# Editing a minibinder against acetyl-CoA acetyltransferase

The target is acetyl-CoA acetyltransferase from Actinomycetes.

Target sequence: MPQITFTMATACETVDSVYATLSSGTQTMIAKGVRAEALGETSTVHAVLAKLKPLFLSTGNTFADTASKVSDPDMKAALNKLAEAARKEATFSSFAQFRSLESMTAAPEAVLKQKCSQAGSPLQNIE

Starting binder sequence: MITYEQLKEYVKNIEFKDLQKELLKILDDKSVKEAKKELKELYESSSYYKRFYILAFIQFFDEVN

The two are predicted to dock like this:
């Protein structure tokens, strides 16, 4: 069974690249969905969610995979919680559901920020 | 094409009450130029999840004006 272990720096760089993909382009697409939902344009809501689903699944898989490769238990737990949140996003049928994620992700993201800063590889693309 | 009333209704349905208050203040009290500057600052200072609603507001605001 192959064993791959990331340094904290490698884990932080991997995570930061995920946050880069969730940046302004993705935010603009989500905003299009929020606008469509506010206007009652249901087919556009579903089309935007369908386009976002692969991104959220990929995000969840990357966080879970990274969690499996780090030894730090607090980092591992935080990455697994973020993987859960991303996979939950992939199941959404409305943009109203996104508002609950702030409380779900706040603490794990704080752990990532702290661990990556302490490792000399601070996250550049996280909020 | 969105109306001012639809924009105001969108803002009233935002469940982040602090964000709702800021956006209503911009709609009621600010010139278009002041609003655009304050929206950029609000976006940059807001959490990831609030940013979706701010961007949607900006796009609606541009359509109204």
């Amino acid at each position: 069974m192959p064993q791959i272990t990331f340094t904290m720096a490698t884990a932080c760089e991997t995570v930061d690249s995920v946050y880069a993909t969730l940046s302004s382009g993705t935010q603009t697409m989500i905003a299009k969905g929020v606008r469509a939902e506010a206007l009652g344009e249901t087919s556009t809501v579903h089309a935007v969610l369908a386009k976002l689903k692969p991104l959220f699944l990929s995000t969840g898989n990357t966080f879970a995979d990274t969690a499996s490769k780090v030894s730090d238990p607090d980092m591992k737990a935080a990455l697994n919680k973020l993987a859960e949140a991303a996979r939950k996003e992939a199941t959404f049928s409305s943009f109203a559901q996104f508002r609950s994620l702030e409380s779900m992700t706040a603490a794990p993201e704080a752990v990532l920020k702290q661990k990556c800063s302490q490792a000399g590889s601070p996250l550049q693309n996280i909020e | 094409m969105i109306t001012y009333e639809q924009l105001k209704e969108y803002v009233k349905n935002i469940e982040f009450k602090d964000l709702q208050k800021e956006l209503l203040k911009i709609l009621d009290d600010k010139s278009v130029k002041e609003a655009k500057k304050e929206l950029k600052e609000l976006y940059e200072s807001s959490s990831y999840y609030k940013r979706f609603y701010i961007l949607a507001f900006i796009q609606f605001f541009d359509e109204v004006n």

All structures and binding effects described here are computed, not measured.

## Design 1: Tyr53 to Glu

Changing Tyr53 to Glu, in the binder's fourth helix, is predicted to be very harmful. The tyrosine rests against the target's Val34, whereas the glutamate variant cannot be placed on the target with confidence. A likely reason is that a carboxylate gives up water and gains little beside a nonpolar side chain. The starting binder remains the current lead.

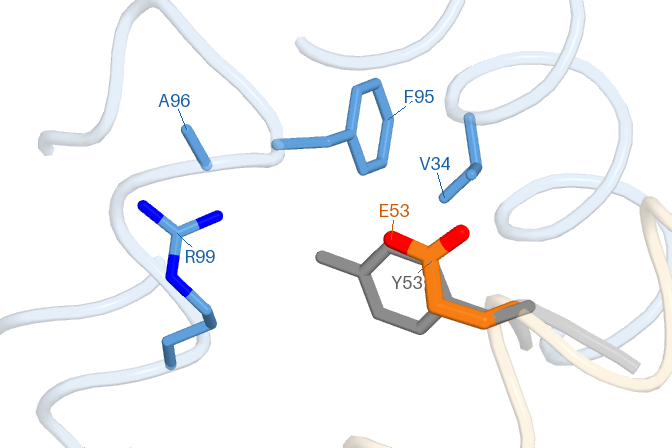
Tyr53 to Glu near target Val34 and Phe95, with the old side chain gray, the new one orange and target residues blue. Each close-up shows one of several predicted models, with close polar atoms joined by dashes; the text counts only contacts that most of the models share.

## Design 2: Tyr49 to Lys

Tyr49 to Lys, near the beginning of the same helix, is predicted to be strongly deleterious. The ring lies against the target's Leu101 and Glu102, and with lysine no reliable complex emerges. Although lysine could in principle pair with Glu102, a broad aromatic surface seems to matter more here.

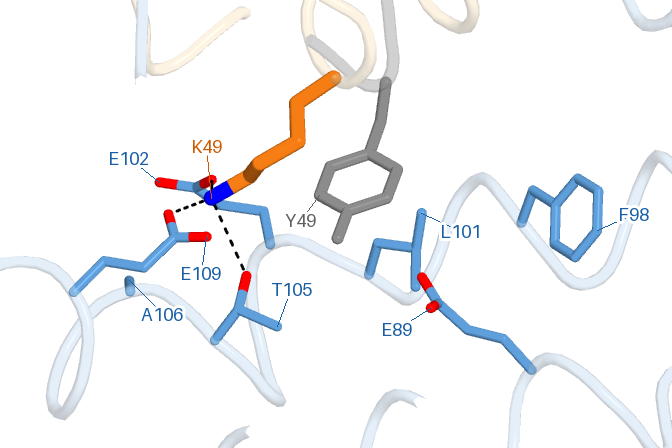
Tyr49 to Lys beside target Leu101 and Glu102.

## Design 3: Gln59 to Glu

The prediction for Gln59 to Glu, farther along the fourth helix, is a harmful effect. Both side chains lean on the target's Arg35, but the new carboxylate forms no salt bridge with it. The contacts do not explain the loss, and glutamine stays.

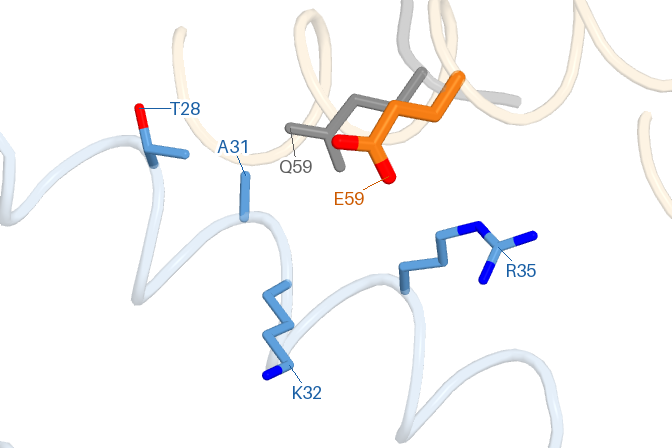
Gln59 to Glu, with target Ala31, Lys32 and Arg35.

## Design 4: Ala56 to Thr

Ala56 to Thr, midway along the fourth helix, is predicted to do severe harm. Alanine's methyl group fits against the target's Val34 and Arg35, while the threonine variant has no dependable binding mode. Threonine branches close to the backbone and favors helices less, so it may crowd the interface or unsettle the helix.

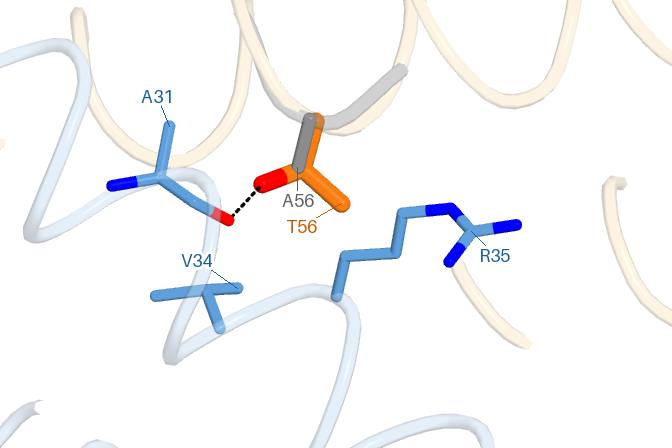
Ala56 to Thr near target Ala31, Val34 and Arg35.

## Design 5: Ser47 to Lys

In the loop before the fourth helix, Ser47 to Lys is predicted to be highly beneficial. Serine hydrogen-bonds to the target's Glu102. Lysine instead forms a salt bridge with target Glu109 and lies against Glu127, to which it is also linked by a hydrogen bond between backbones.

Elsewhere, binder Glu15 and Phe16 gain contact with target Ala96 and Phe98, respectively, while binder Tyr43 and Tyr48 lose hydrogen bonds. Like charges also approach each other: Lys47 nears target Lys113, and binder Asp18 nears target Glu102. The longer, positively charged side chain apparently anchors the loop well enough to outweigh these costs. This design becomes the current lead.

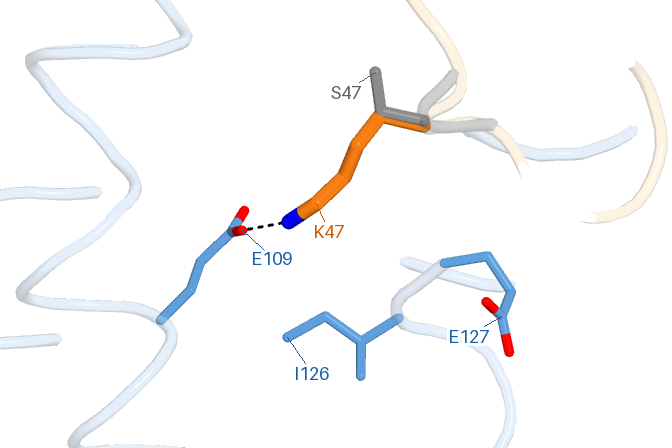
Ser47 to Lys near target Glu109 and Glu127, with the old binder laid onto the new pose.

## Design 6: Leu55 to His

Leu55 to His, in the fourth helix, is predicted to be deleterious. Either residue touches the target's Gln27 and Ala31. With histidine, however, binder Ala56 loses contact with target Arg35, and binder Glu15 loses a backbone hydrogen bond to target Arg99. The rigid ring may nudge the binder out of position, so the current lead keeps leucine.

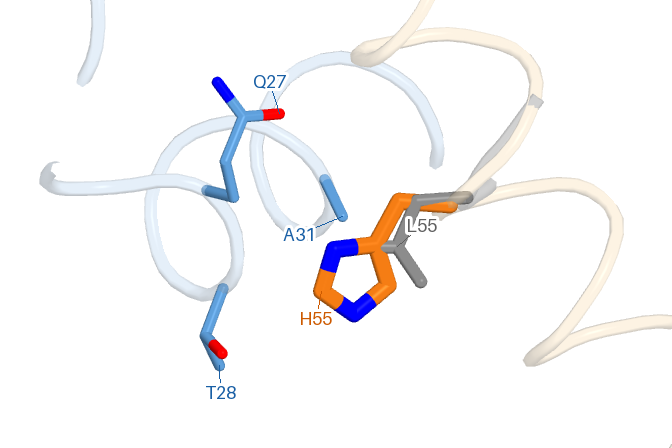
Leu55 to His beside target Gln27, Thr28 and Ala31.

## Design 7: Gln59 to Glu, with Lys47 present

Made in the current lead, Gln59 to Glu is predicted to be very harmful. Here glutamine both rests on the target's Arg35 and hydrogen-bonds to it, whereas glutamate only grazes Arg35 and Ala31. Hydrogen bonds from binder Glu15 and Tyr53 to target Arg99 and Ala96 also vanish. The penalty may be larger than before because glutamine now has more to lose. A nearby opposite charge does not guarantee a salt bridge.

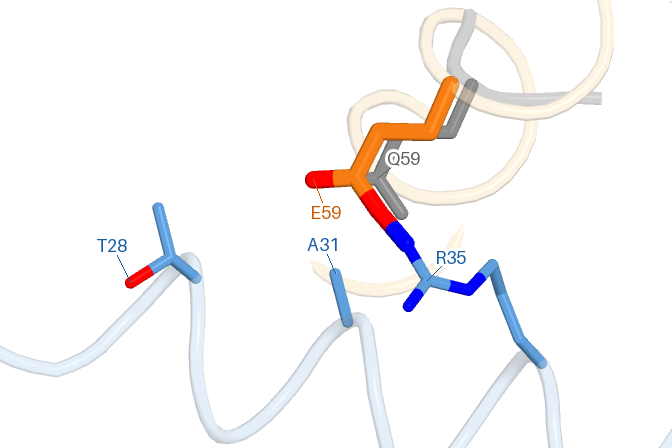
Gln59 to Glu near target Thr28, Ala31 and Arg35.

## Design 8: Tyr53 to Asp

A strongly deleterious effect is predicted for Tyr53 to Asp. In the current lead, this tyrosine covers the target's Val34 and Phe95 and hydrogen-bonds to the backbone of Phe95 and Ala96. With aspartate, the binder's placement becomes uncertain. Together with the earlier glutamate, this suggests that a small acidic group cannot stand in for a ring on this nonpolar patch.

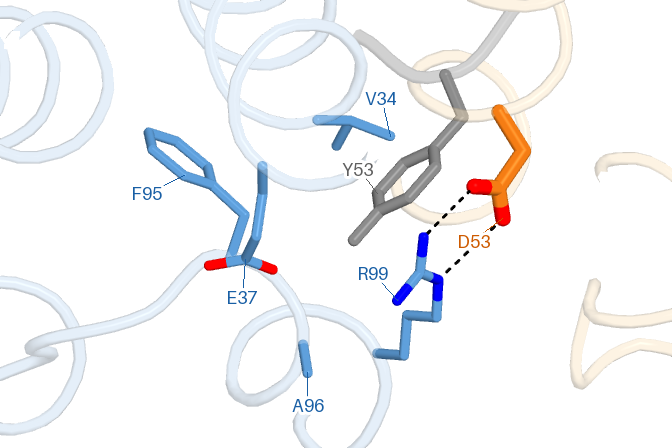
Tyr53 to Asp, with target Val34, Phe95 and Ala96.

## Design 9: Tyr53 to Asp and Glu63 to Asp

Combining Tyr53 to Asp with Glu63 to Asp is predicted to be severely harmful. The pair removes the ring and shortens the fourth-helix side chain that forms a salt bridge with target Arg35, and no trustworthy complex results. Since Asp53 alone is already very damaging, this design says little about Asp63.

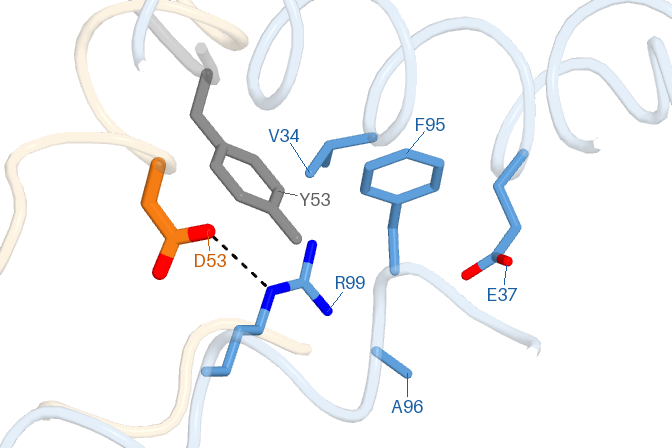
The Tyr53 to Asp edit of the pair, near target Val34, Glu37 and Phe95.

## Design 10: Glu63 to Asn

Glu63 to Asn, near the binder's C terminus, is predicted to be highly deleterious. Glutamate pairs with the target's Arg35, but asparagine is shorter and uncharged, and the variant cannot be positioned reliably. Loss of the salt bridge is the probable cause, and Glu63 is retained.

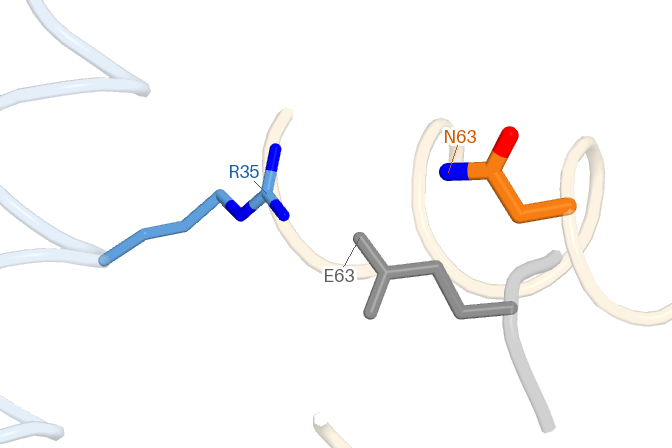
Glu63 to Asn beside target Arg35, with the variant laid onto the earlier design's pose.

## Design 11: Glu15 to Arg

In the loop after the binder's first helix, Glu15 to Arg is predicted to do great harm. Glutamate touches the target's Ala96 and Arg99 and has a backbone hydrogen bond with the latter. Reversing the charge may repel Arg99, though the variant's modelled arrangement is too uncertain to confirm this.

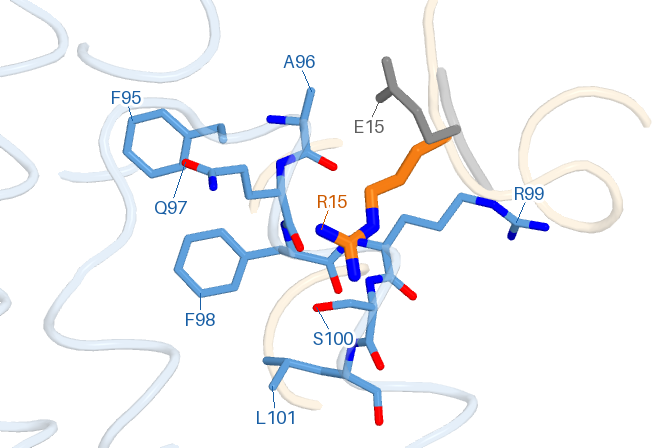
Glu15 to Arg near target Ala96 and Arg99, with the variant laid onto the earlier design's pose.

## Design 12: Glu15 to Pro

At the same position, Glu15 to Pro is predicted to be very helpful. Proline keeps the contact with target Arg99 but gives up the hydrogen bond and the contact with Ala96. Farther away, binder Tyr48 and Phe52 gain backbone hydrogen bonds with target Gln27, and binder Tyr49 settles against target Glu102. Binder Tyr53 and Gln59 lose their hydrogen bonds to target Ala96 and Arg35.

The local contacts do not account for so large a gain. Proline restricts backbone rotation and may hold the loop in a shape that seats the whole binder better. The current lead now carries Pro15 and Lys47.

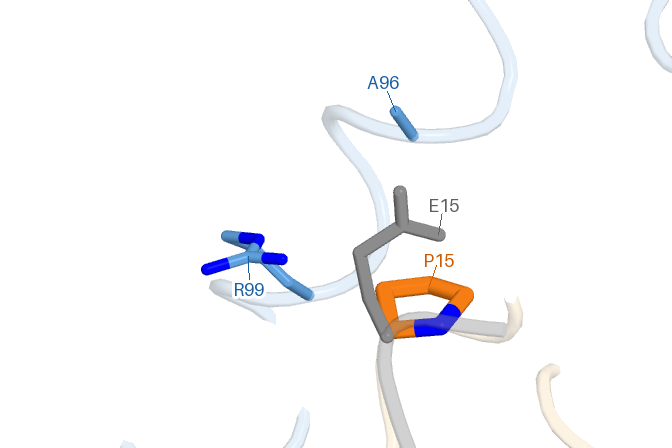
Glu15 to Pro beside target Ala96 and Arg99.

## Design 13: Tyr48 to Trp and Tyr53 to Trp

Together, the fourth-helix edits Tyr48 to Trp and Tyr53 to Trp are predicted to be beneficial. Tyr48 touches the target's Leu22 and hydrogen-bonds to Glu89. Trp48 loses that bond but spreads across target Tyr19, Leu22, Phe56, Glu89, Phe98 and Leu101, keeping the backbone hydrogen bond with Gln27. Trp53 still covers target Val34 and Phe95, without tyrosine's hydrogen bond to the Phe95 backbone.

Better filling of a mostly hydrophobic pocket by Trp48 is a plausible explanation, but neither edit is tested alone. Both pass into the current lead.

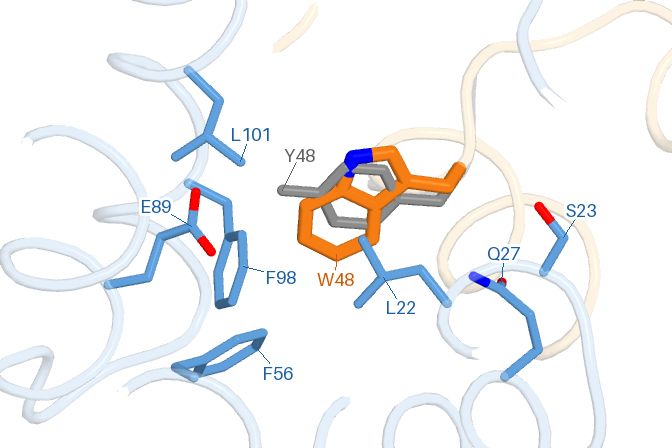
Tyr48 to Trp among target Leu22, Phe56, Glu89, Phe98 and Leu101.

## Design 14: Leu55 to Lys

Leu55 to Lys is predicted to be neutral. Lysine preserves the contacts with target Gln27 and Ala31 and also reaches Thr28. Its flexible hydrocarbon stem can probably substitute for leucine in a way that histidine's ring cannot, although those edits are made in different leads. With no clear gain, Leu55 stays.

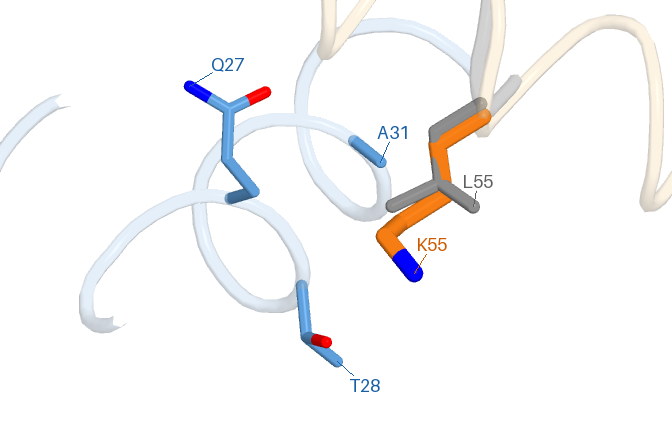
Leu55 to Lys, with target Gln27, Thr28 and Ala31.

## Design 15: Ala56 to Val and Glu63 to Asn

Pairing Ala56 to Val with Glu63 to Asn is predicted to be harmful. Valine touches target Ala31 and Val34 instead of Val34 and Arg35, and asparagine replaces the Arg35 salt bridge with no lasting contact. Binder Gln59 and Phe60 also come away from Arg35.

New contacts from binder Ile2 and Tyr10 to target Leu39 and Glu37 apparently fail to compensate. Releasing Arg35 is the likely problem, but the blame cannot be divided between the edits, and neither is kept.

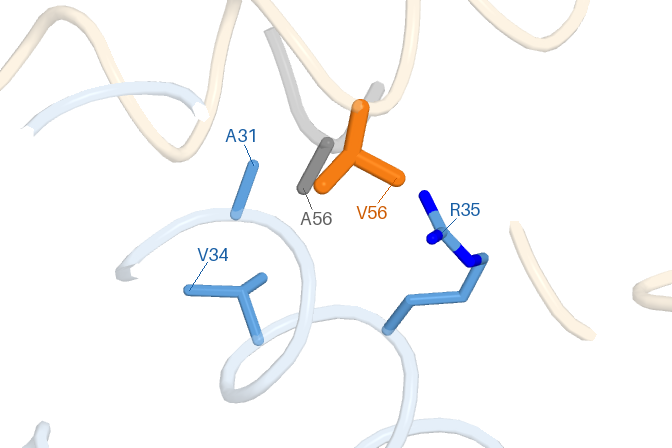
Ala56 to Val near target Ala31, Val34 and Arg35.

## Design 16: Trp48 to Tyr and Phe52 to Leu

Trp48 to Tyr with Phe52 to Leu is predicted to be strongly deleterious. Tyrosine retains target Leu22 and Glu89 but no longer reaches Tyr19, Phe56, Phe98 or Leu101. One helical turn along, leucine keeps target Ile30 and Phe98 and adds Phe95, but loses phenylalanine's contacts with Gln27, Ala31 and Val34. Both positions lose their backbone hydrogen bonds with Gln27.

Shrinking these neighboring side chains probably leaves the center of the interface underfilled, though their separate effects are unknown. The current lead is unchanged.

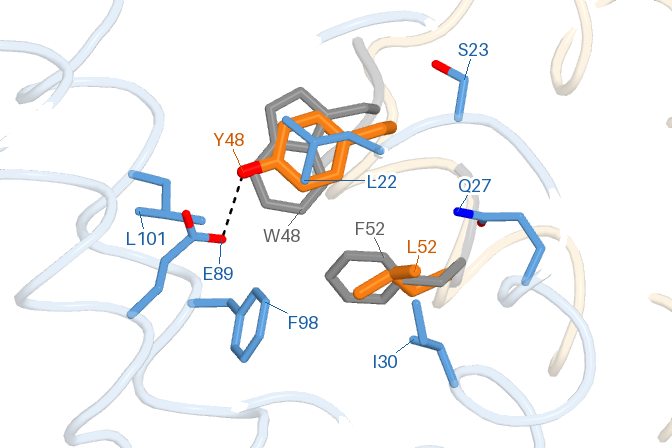
Trp48 to Tyr and Phe52 to Leu among target Leu22, Gln27, Ile30, Glu89 and Phe98.

## Design 17: Pro15 to Ile

For Pro15 to Ile, the predicted effect is harmful. Proline touches only the target's Arg99, while isoleucine also reaches Ala96 and Phe98. Yet binder Phe16, Trp48 and Tyr49 lose contact with target Arg99, Phe98 and Glu102, respectively. This fits the idea that loop shape matters more at position 15 than extra local packing, and proline stays.

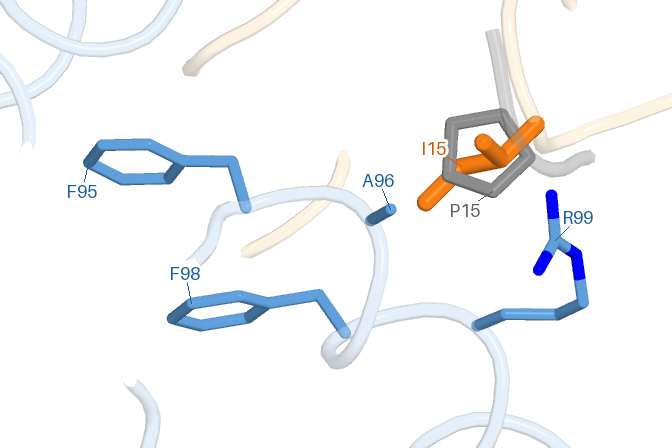
Pro15 to Ile beside target Ala96, Phe98 and Arg99.

## The resulting binder

The best design overall is Design 13, which carries Glu15 to Pro, Ser47 to Lys, Tyr48 to Trp and Tyr53 to Trp. Its interface is modelled with confidence, and it is predicted to be far better than the starting binder.

Final sequence: MITYEQLKEYVKNIPFKDLQKELLKILDDKSVKEAKKELKELYESSKWYKRFWILAFIQFFDEVN

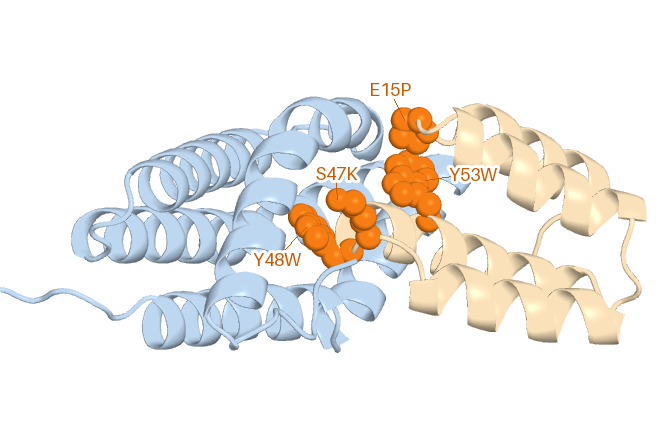
The whole final complex, with the target pale blue, the binder pale orange and the side chains that differ from the start as orange spheres.

## What this target wants from a binder

The predictions favor an interface carried by the binder's fourth helix, with large aromatic side chains at positions 48, 49, 52 and 53. Trp48 occupies the pocket around target Leu22, Phe56 and Phe98, Tyr49 covers target Leu101 and Glu102, and Phe52 and Trp53 span the patch formed by target Ile30, Val34 and Phe95. Farther along, the favored arrangement surrounds target Arg35 with the binder's small Ala56, neutral Gln59, aromatic Phe60 and acidic Glu63. Position 55 accepts leucine or lysine.

In the binder's loops, the predictions favor lysine at 47, within reach of target Glu109, and proline at 15, against target Arg99. They argue against acids at 53 or 59, lysine at 49, arginine at 15, histidine at 55, and shrinking 48 and 52 together. Around target Arg35, they favor keeping the charge at 63 and avoiding threonine, and probably other branched side chains, at 56.